# Fitting a minibinder to formate dehydrogenase subunit gamma

This site on formate dehydrogenase subunit gamma, from Actinomycetota, mixes oily and polar chemistry at close quarters. Leucines, valines and tyrosine rings lie among acidic side chains and exposed backbone, so a binder has to cover the nonpolar surface while offering partners to any polar groups it shields from water.

The target sequence, which may be one domain of the protein: MKYLTWTDEAALEVVREHAEKPGPMLLTLQALQERFGYVETSLLPSIAKELNVSRAEVHGVLTYYSDFRTTPPASRQIHLCVAEACQALGVRDVVKELAAAGYEVGERSKDGATDVSGVYCLGNCALGPAALVDGNLCGRVSAKSLVAQVTS

The starting minibinder, 92 residues long: GERRERLRKLVEESREEMMRELVPLAIEKARELGVSPEEMLEKFRKMVNSVEEMAEKHMPLDLDAREILRIISDHMYYVIYNMEKFIKAQQQ

All structures here are computed, and each effect comes from comparing predicted interfaces, with nothing measured. Every step makes one or two swaps in the template, meaning the best binder design so far.

1. Tighter or looser binding after His58Phe? Tighter, the prediction says, and Phe58 enters the template. This position in binder helix 2 rests against target Tyr64 with either side chain. Phenylalanine offers a larger, wholly nonpolar ring, which probably suits the tyrosine ring better than polar histidine does.

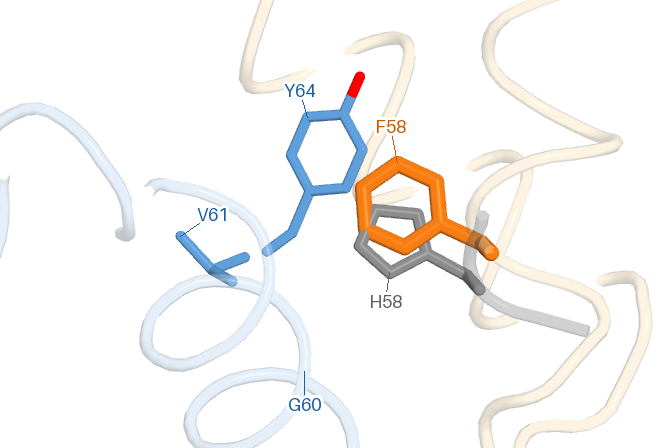
His58Phe beside target Gly60, Val61 and Tyr64, with the old side chain gray, the new one orange and target residues blue. In every panel, a dashed line is a polar contact in that particular model; a bond that most other predictions lack is treated as absent in the text.

2. Does Leu63Ala make the association less stable? Yes, the modelled association becomes far less stable, and Leu63 stays. From a binder loop, the leucine reaches target Ala56, whereas the alanine variant cannot be placed reliably on the target. Lost nonpolar bulk may be the cause, either at that contact or in supporting the loop.

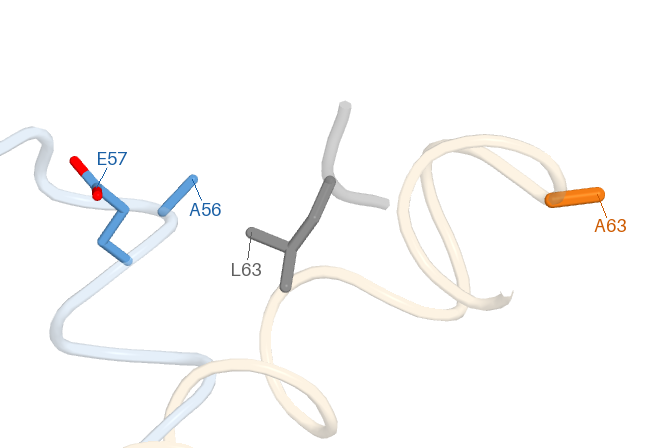
Leu63Ala with target Ala56 and Glu57.

3. Does Glu67His give the target a stronger partner? No, a weaker one is predicted, so the template keeps Glu67. This glutamate in binder helix 3 hydrogen-bonds to target Ser54 but lies against the like-charged target Glu57. Histidine still touches that residue, without the repulsion, but loses the hydrogen bond. In this template, the loss seems to outweigh the relief.

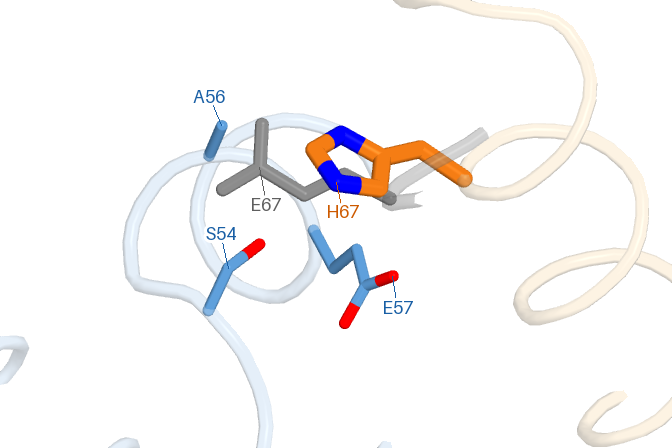
Glu67His with target Ser54, Ala56 and Glu57.

4. Does Asp74Phe undermine what the template does well? Yes, it severely undermines predicted binding and is dropped. Asp74, in binder helix 3, nestles against target Gly23 and Met25 and hydrogen-bonds to the backbone of Met25 and Leu26. With phenylalanine, no dependable complex emerges. A small carboxylate suits the exposed backbone NH groups at the start of a helix, where a bulky ring probably crowds them without replacing those bonds.

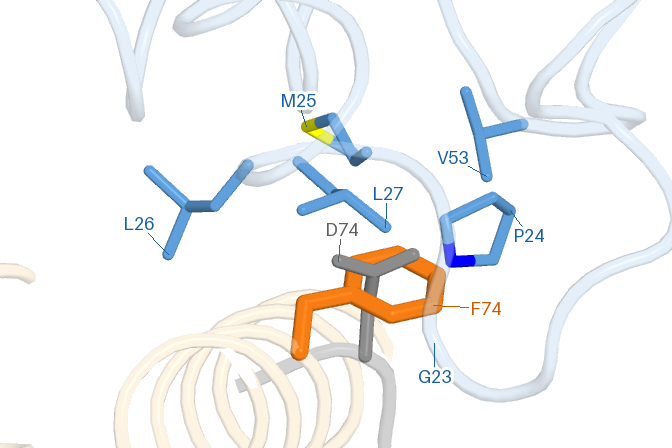
Asp74Phe with target Gly23, Pro24, Met25, Leu26, Leu27 and Val53.

5. Is Arg70Glu + Tyr77His an improvement or a regression? A large regression in computed binding, and neither swap is kept. In binder helix 3, Arg70 touches target Met25 and forms a salt bridge with target Glu57, while Tyr77 covers target Pro22 and Gly23. The variant has no settled binding position. Turning a salt bridge into a meeting of two acids is a plausible cause, but the two swaps cannot be judged separately.

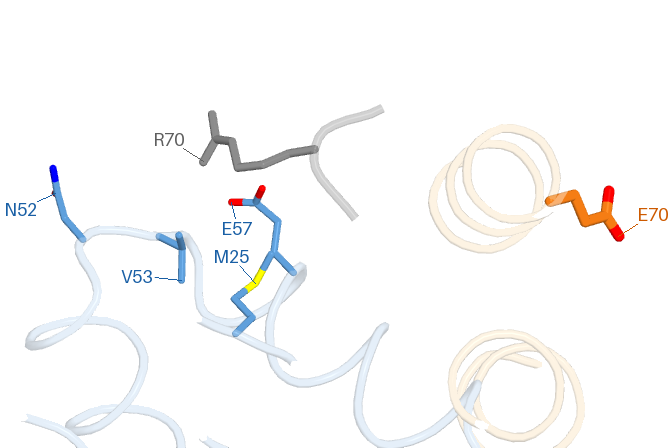
Arg70Glu with target Met25, Asn52, Val53 and Glu57.

6. Is Leu63Tyr an upgrade? No, it is predicted to be a steep downgrade, and the template stands. Leucine in the binder loop meets target Ala56, but with tyrosine the whole docking becomes uncertain. Since both a smaller and a larger residue fare badly, the position appears to need something close to leucine's size and shape.

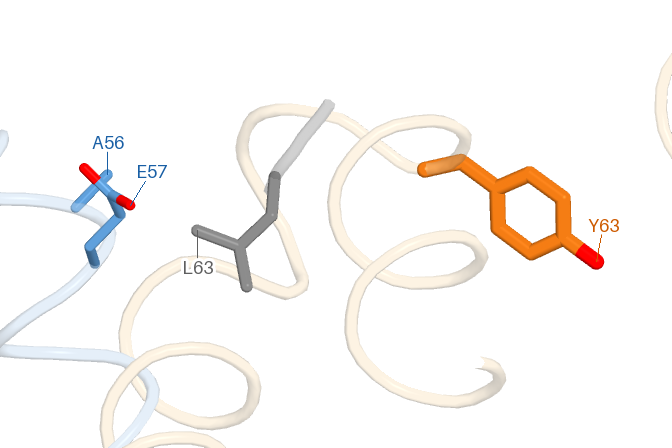
Leu63Tyr with target Ala56 and Glu57.

7. Is binding tighter or looser with Tyr77Phe? Neither, really, as modelled, so Tyr77 remains. Both rings lie over target Pro22 and Gly23, and in the variant binder Tyr81 gains a hydrogen bond to the backbone of that proline. The ring seems to do the work at position 77, with little help from the hydroxyl.

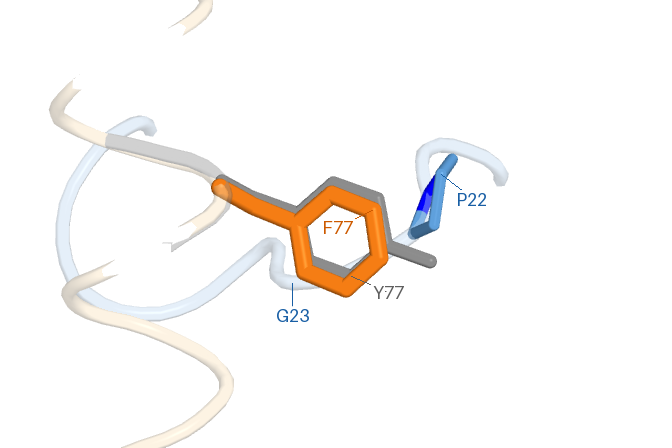
Tyr77Phe with target Pro22 and Gly23.

8. Does Lys57Glu destabilize the complex? No, the computed complex becomes more stable, and the swap is carried forward. Lysine in binder helix 2 only leans on target Tyr64, while glutamate keeps that contact and adds a hydrogen bond. A carboxylate is a good acceptor for a tyrosine hydroxyl, which may explain the gain. Elsewhere, binder Asp74 now touches target Leu26, and binder Phe86 reaches target Cys121.

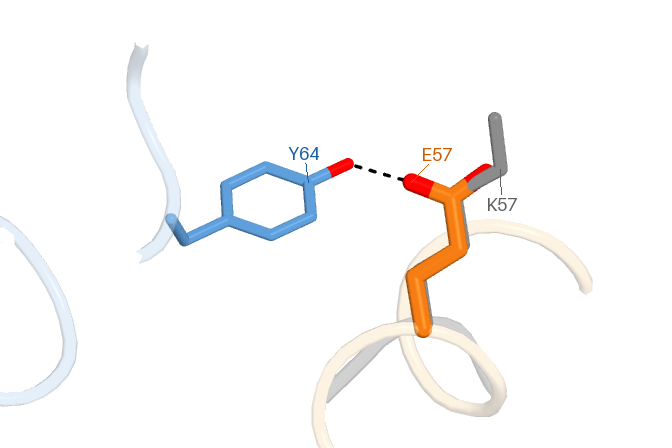
Lys57Glu with target Tyr64.

9. Does Met54Lys + Ile71Arg make a stronger partner for the target? Yes, a stronger one by prediction, and both swaps join the template. In binder helix 2, Met54 grazes target Tyr64 and Tyr65, and lysine is just as lightly engaged with target Tyr64 and Tyr120. In helix 3, arginine takes over isoleucine's contact with target Val61. Binder Asn82 gains target Tyr120, and binder Glu53 approaches the like-charged target Glu84. Meanwhile, binder Glu57 stops packing against target Tyr64, binder Leu63 leaves target Ala56, and binder Glu67 loses its bond to target Ser54. These mixed changes do not explain the gain, and neither swap can claim it alone.

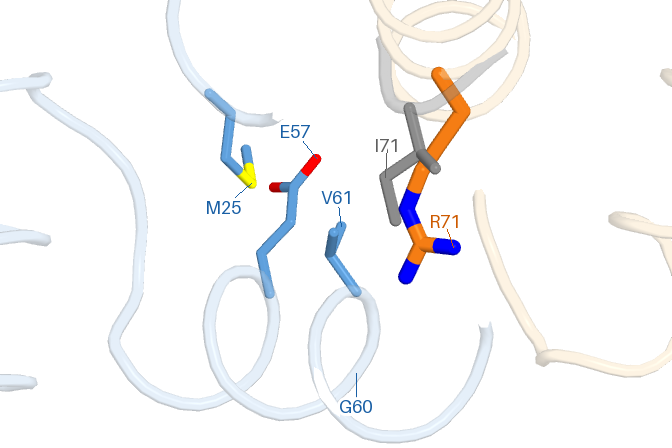
Ile71Arg with target Met25, Glu57, Gly60 and Val61.

10. Does Phe86Leu + Ile87Thr undercut the template? Yes, expected binding falls sharply, and the pair is discarded. Late in binder helix 3, Phe86 sits on target strand residues Cys81, Val119, Ala130, Ala131, Leu132 and Leu137, while binder Ile87 touches target Asn124. Neither replacement holds a lasting contact, and the binder shifts. Despite new contacts elsewhere, binder Met47 leaves target Leu122 and binder Asp74 loses its bond to the target Met25 backbone. The broad nonpolar patch probably needs a large ring, though Ile87Thr may share the blame.

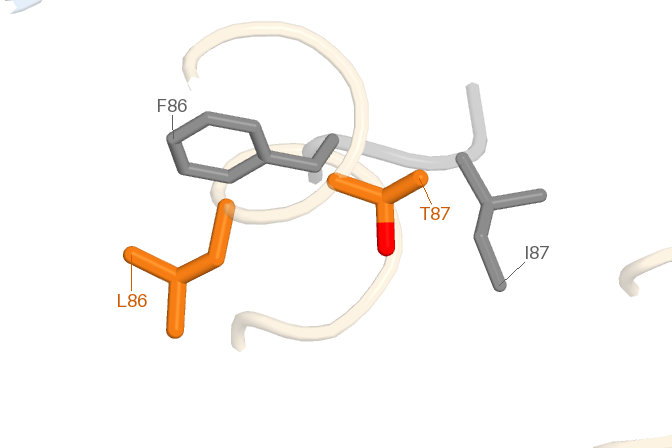
Phe86Leu + Ile87Thr, with no target residue close enough to be drawn.

11. Is Lys54Phe an improvement or a regression on the template? A major regression in predicted binding, so Lys54 stays. The lysine only brushes target Tyr64 and Tyr120, yet the phenylalanine variant finds no convincing fit. Methionine and lysine are both flexible and unbranched, which suggests that this spot accommodates a pliable chain more readily than a rigid ring.

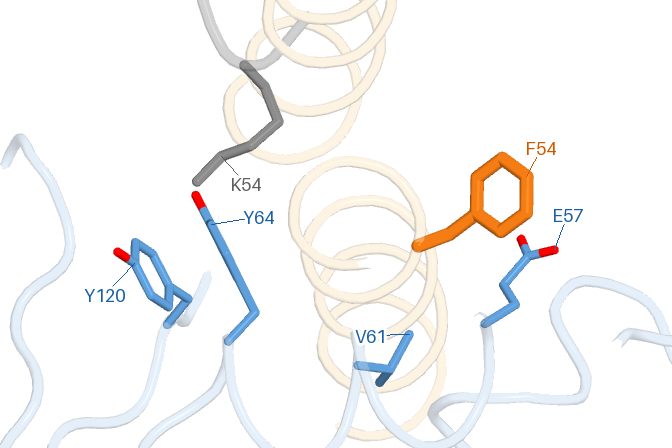
Lys54Phe with target Glu57, Val61, Tyr64 and Tyr120.

12. Does Asp74Gly count as an upgrade? No, it is a heavy downgrade in modelled binding, and Asp74 is retained. The aspartate contacts target Gly23, Met25 and Leu26 and bonds to the Met25 backbone; with glycine, the binder's placement is unresolved. Glycine cannot crowd the site, so this step and step 4 together point to a need for the carboxylate itself. Glycine may also loosen the binder helix.

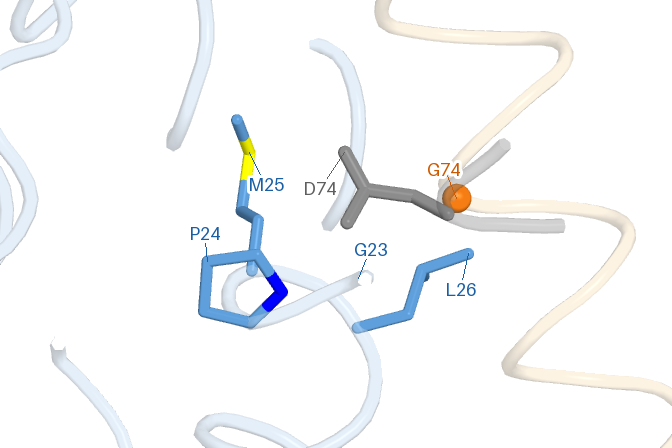
Asp74Gly with target Gly23, Pro24, Met25 and Leu26.

13. Tighter or looser after Lys43Gln? Neither, as predicted binding is about the same, and the template keeps Lys43. In binder helix 2, the lysine touches and hydrogen-bonds to target Asn124, whereas glutamine rests on target Leu122. One contact with this target loop appears to make up for the other.

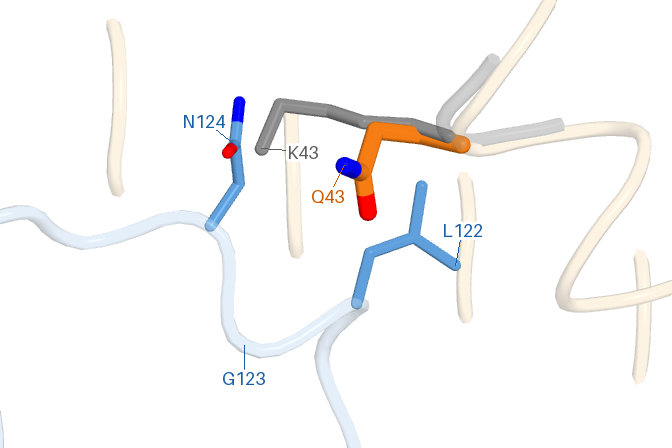
Lys43Gln with target Leu122, Gly123 and Asn124.

14. Does Arg66Glu make the association less stable? No, it is computed to be more stable, and Glu66 goes into the template. Neither residue at this position in binder helix 3 keeps in touch with the target. Farther along, binder Tyr78 gains a hydrogen bond to target Gln30, while binder Tyr81 stops packing against target Glu34. The effect may be indirect, since contacts at position 66 do not account for it.

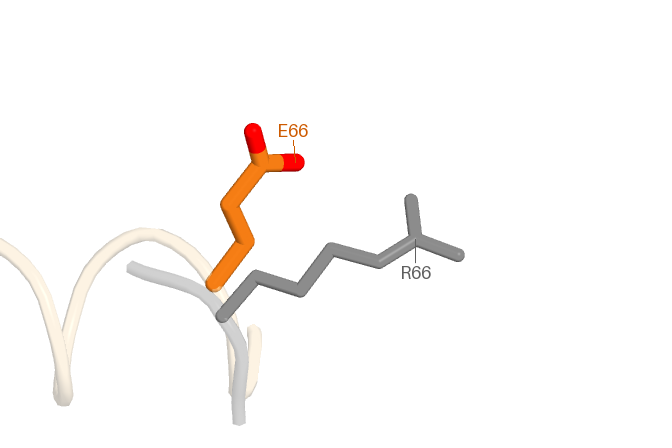
Arg66Glu, with no target residue close enough to be drawn.

15. Does the target get a stronger partner from Glu57Ile? No, a far weaker one is expected, so binder Glu57 stays. Its carboxylate hydrogen-bonds to target Tyr64, and the isoleucine variant yields no trustworthy arrangement. Lysine supports a complex here without that bond, so the lost bond may be only part of the cause. The position seems to prefer a flexible, polar chain to a branched, oily one.

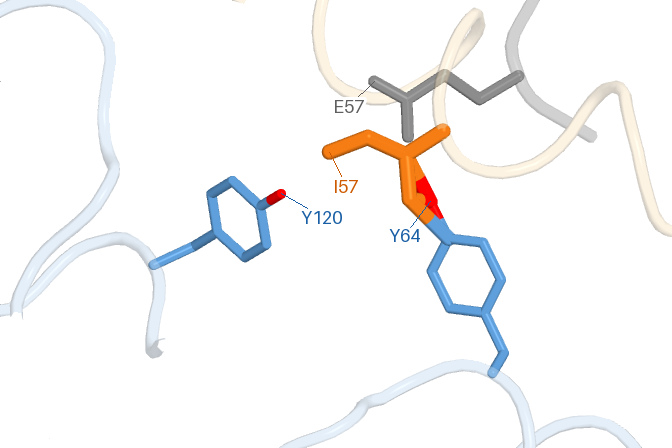
Binder Glu57Ile with target Tyr64 and Tyr120.

16. Does Tyr81His + Met83Tyr undermine the template's hold? Yes, the predicted hold is much weaker, and both swaps are left behind. In binder helix 3, Tyr81 lies on target Leu27 and Gln30 and hydrogen-bonds to target Glu34, whereas histidine keeps only Leu27. Binder Met83 meets target Leu122, but tyrosine finds no regular partner. The binder moves, parting its Met47, Glu67 and His75 from their respective interactions with target Leu122, Glu57 and Tyr65, while its Asn82 gains a bond to target Gln30. Either swap could contribute.

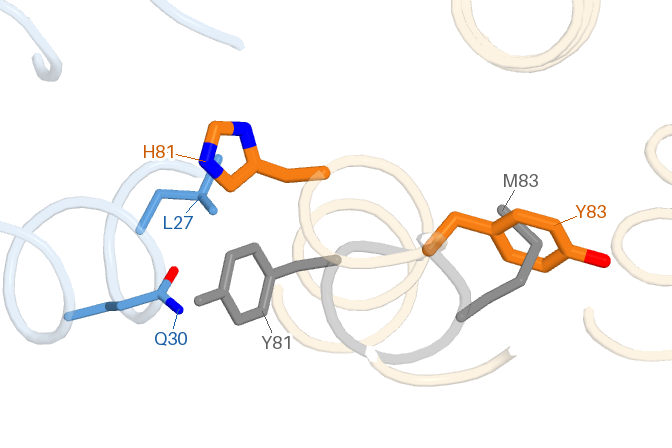
Tyr81His + Met83Tyr with target Leu27 and Gln30.

17. Improvement or regression with Glu57Trp + Met83Tyr? A large regression, by prediction, and the template is unchanged. The swaps replace the binder glutamate that bonds to target Tyr64 and the methionine that meets target Leu122, and no reliable complex results. Large rings may fit poorly at either position, but this pairing cannot show which matters more.

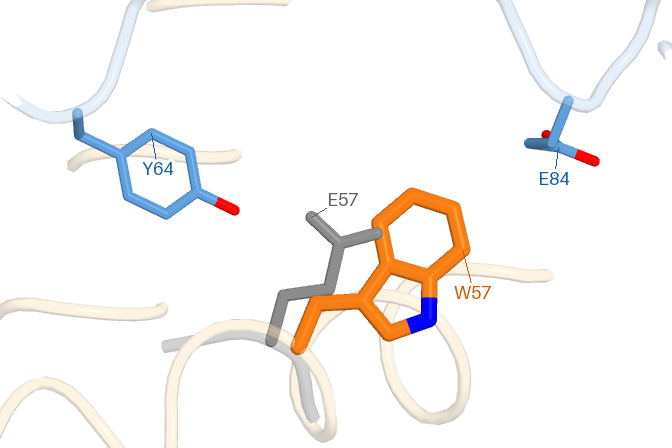
Binder Glu57Trp with target Tyr64 and Glu84.

18. Is Met83Glu an upgrade? No, it is a severe downgrade in computed binding, and Met83 stays. Glutamate gives up methionine's contact with target Leu122, and the binder shifts with the same losses and gain elsewhere as in step 16. A charge is probably a poor neighbor for this leucine. The repeated pattern also suggests that losing Met83 could be enough to explain the earlier shift.

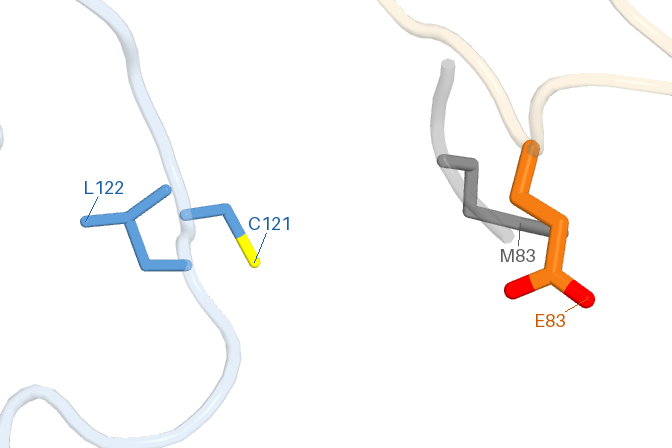
Met83Glu with target Cys121 and Leu122.

The best design overall is the template left by step 14, carrying Met54Lys + Lys57Glu + His58Phe + Arg66Glu + Ile71Arg. It is predicted to bind far better than the start, and its interface is modelled with confidence.

Its sequence: GERRERLRKLVEESREEMMRELVPLAIEKARELGVSPEEMLEKFRKMVNSVEEKAEEFMPLDLDAEEILRRISDHMYYVIYNMEKFIKAQQQ

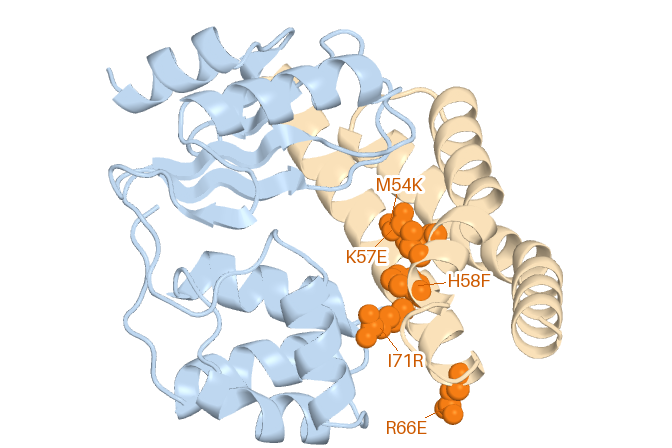
The whole final complex, with the target pale blue, the binder pale orange and the side chains that differ from the start as orange spheres.

The predictions favor an interface carried mainly by binder helix 3. Its clearest polar requirement is Asp74, a small acceptor against the backbone of target Met25. For nonpolar cover, they favor flexible Met83 on target Leu122 and either tyrosine or phenylalanine at position 77 over target Pro22 and Gly23. Paired swaps give less direct support to binder Phe86 on the target's strand patch, Arg70 opposite target Glu57, and Tyr81 reaching target Glu34. Binder His75, Tyr78 and Asn82 add hydrogen bonds in the model, though no swap tests them.

In binder helix 2, the preferred partners for target Tyr64 are a nonpolar ring at 58 and a carboxylate at 57. The predictions also favor binder Leu63 in the loop, glutamates at 66 and 67, and Lys54 together with Arg71, while position 43 takes lysine or glutamine about equally. They weigh against phenylalanine at 54, isoleucine at 57, a much smaller or larger residue at 63, loss of the carboxylate at 74, and an acid at 83.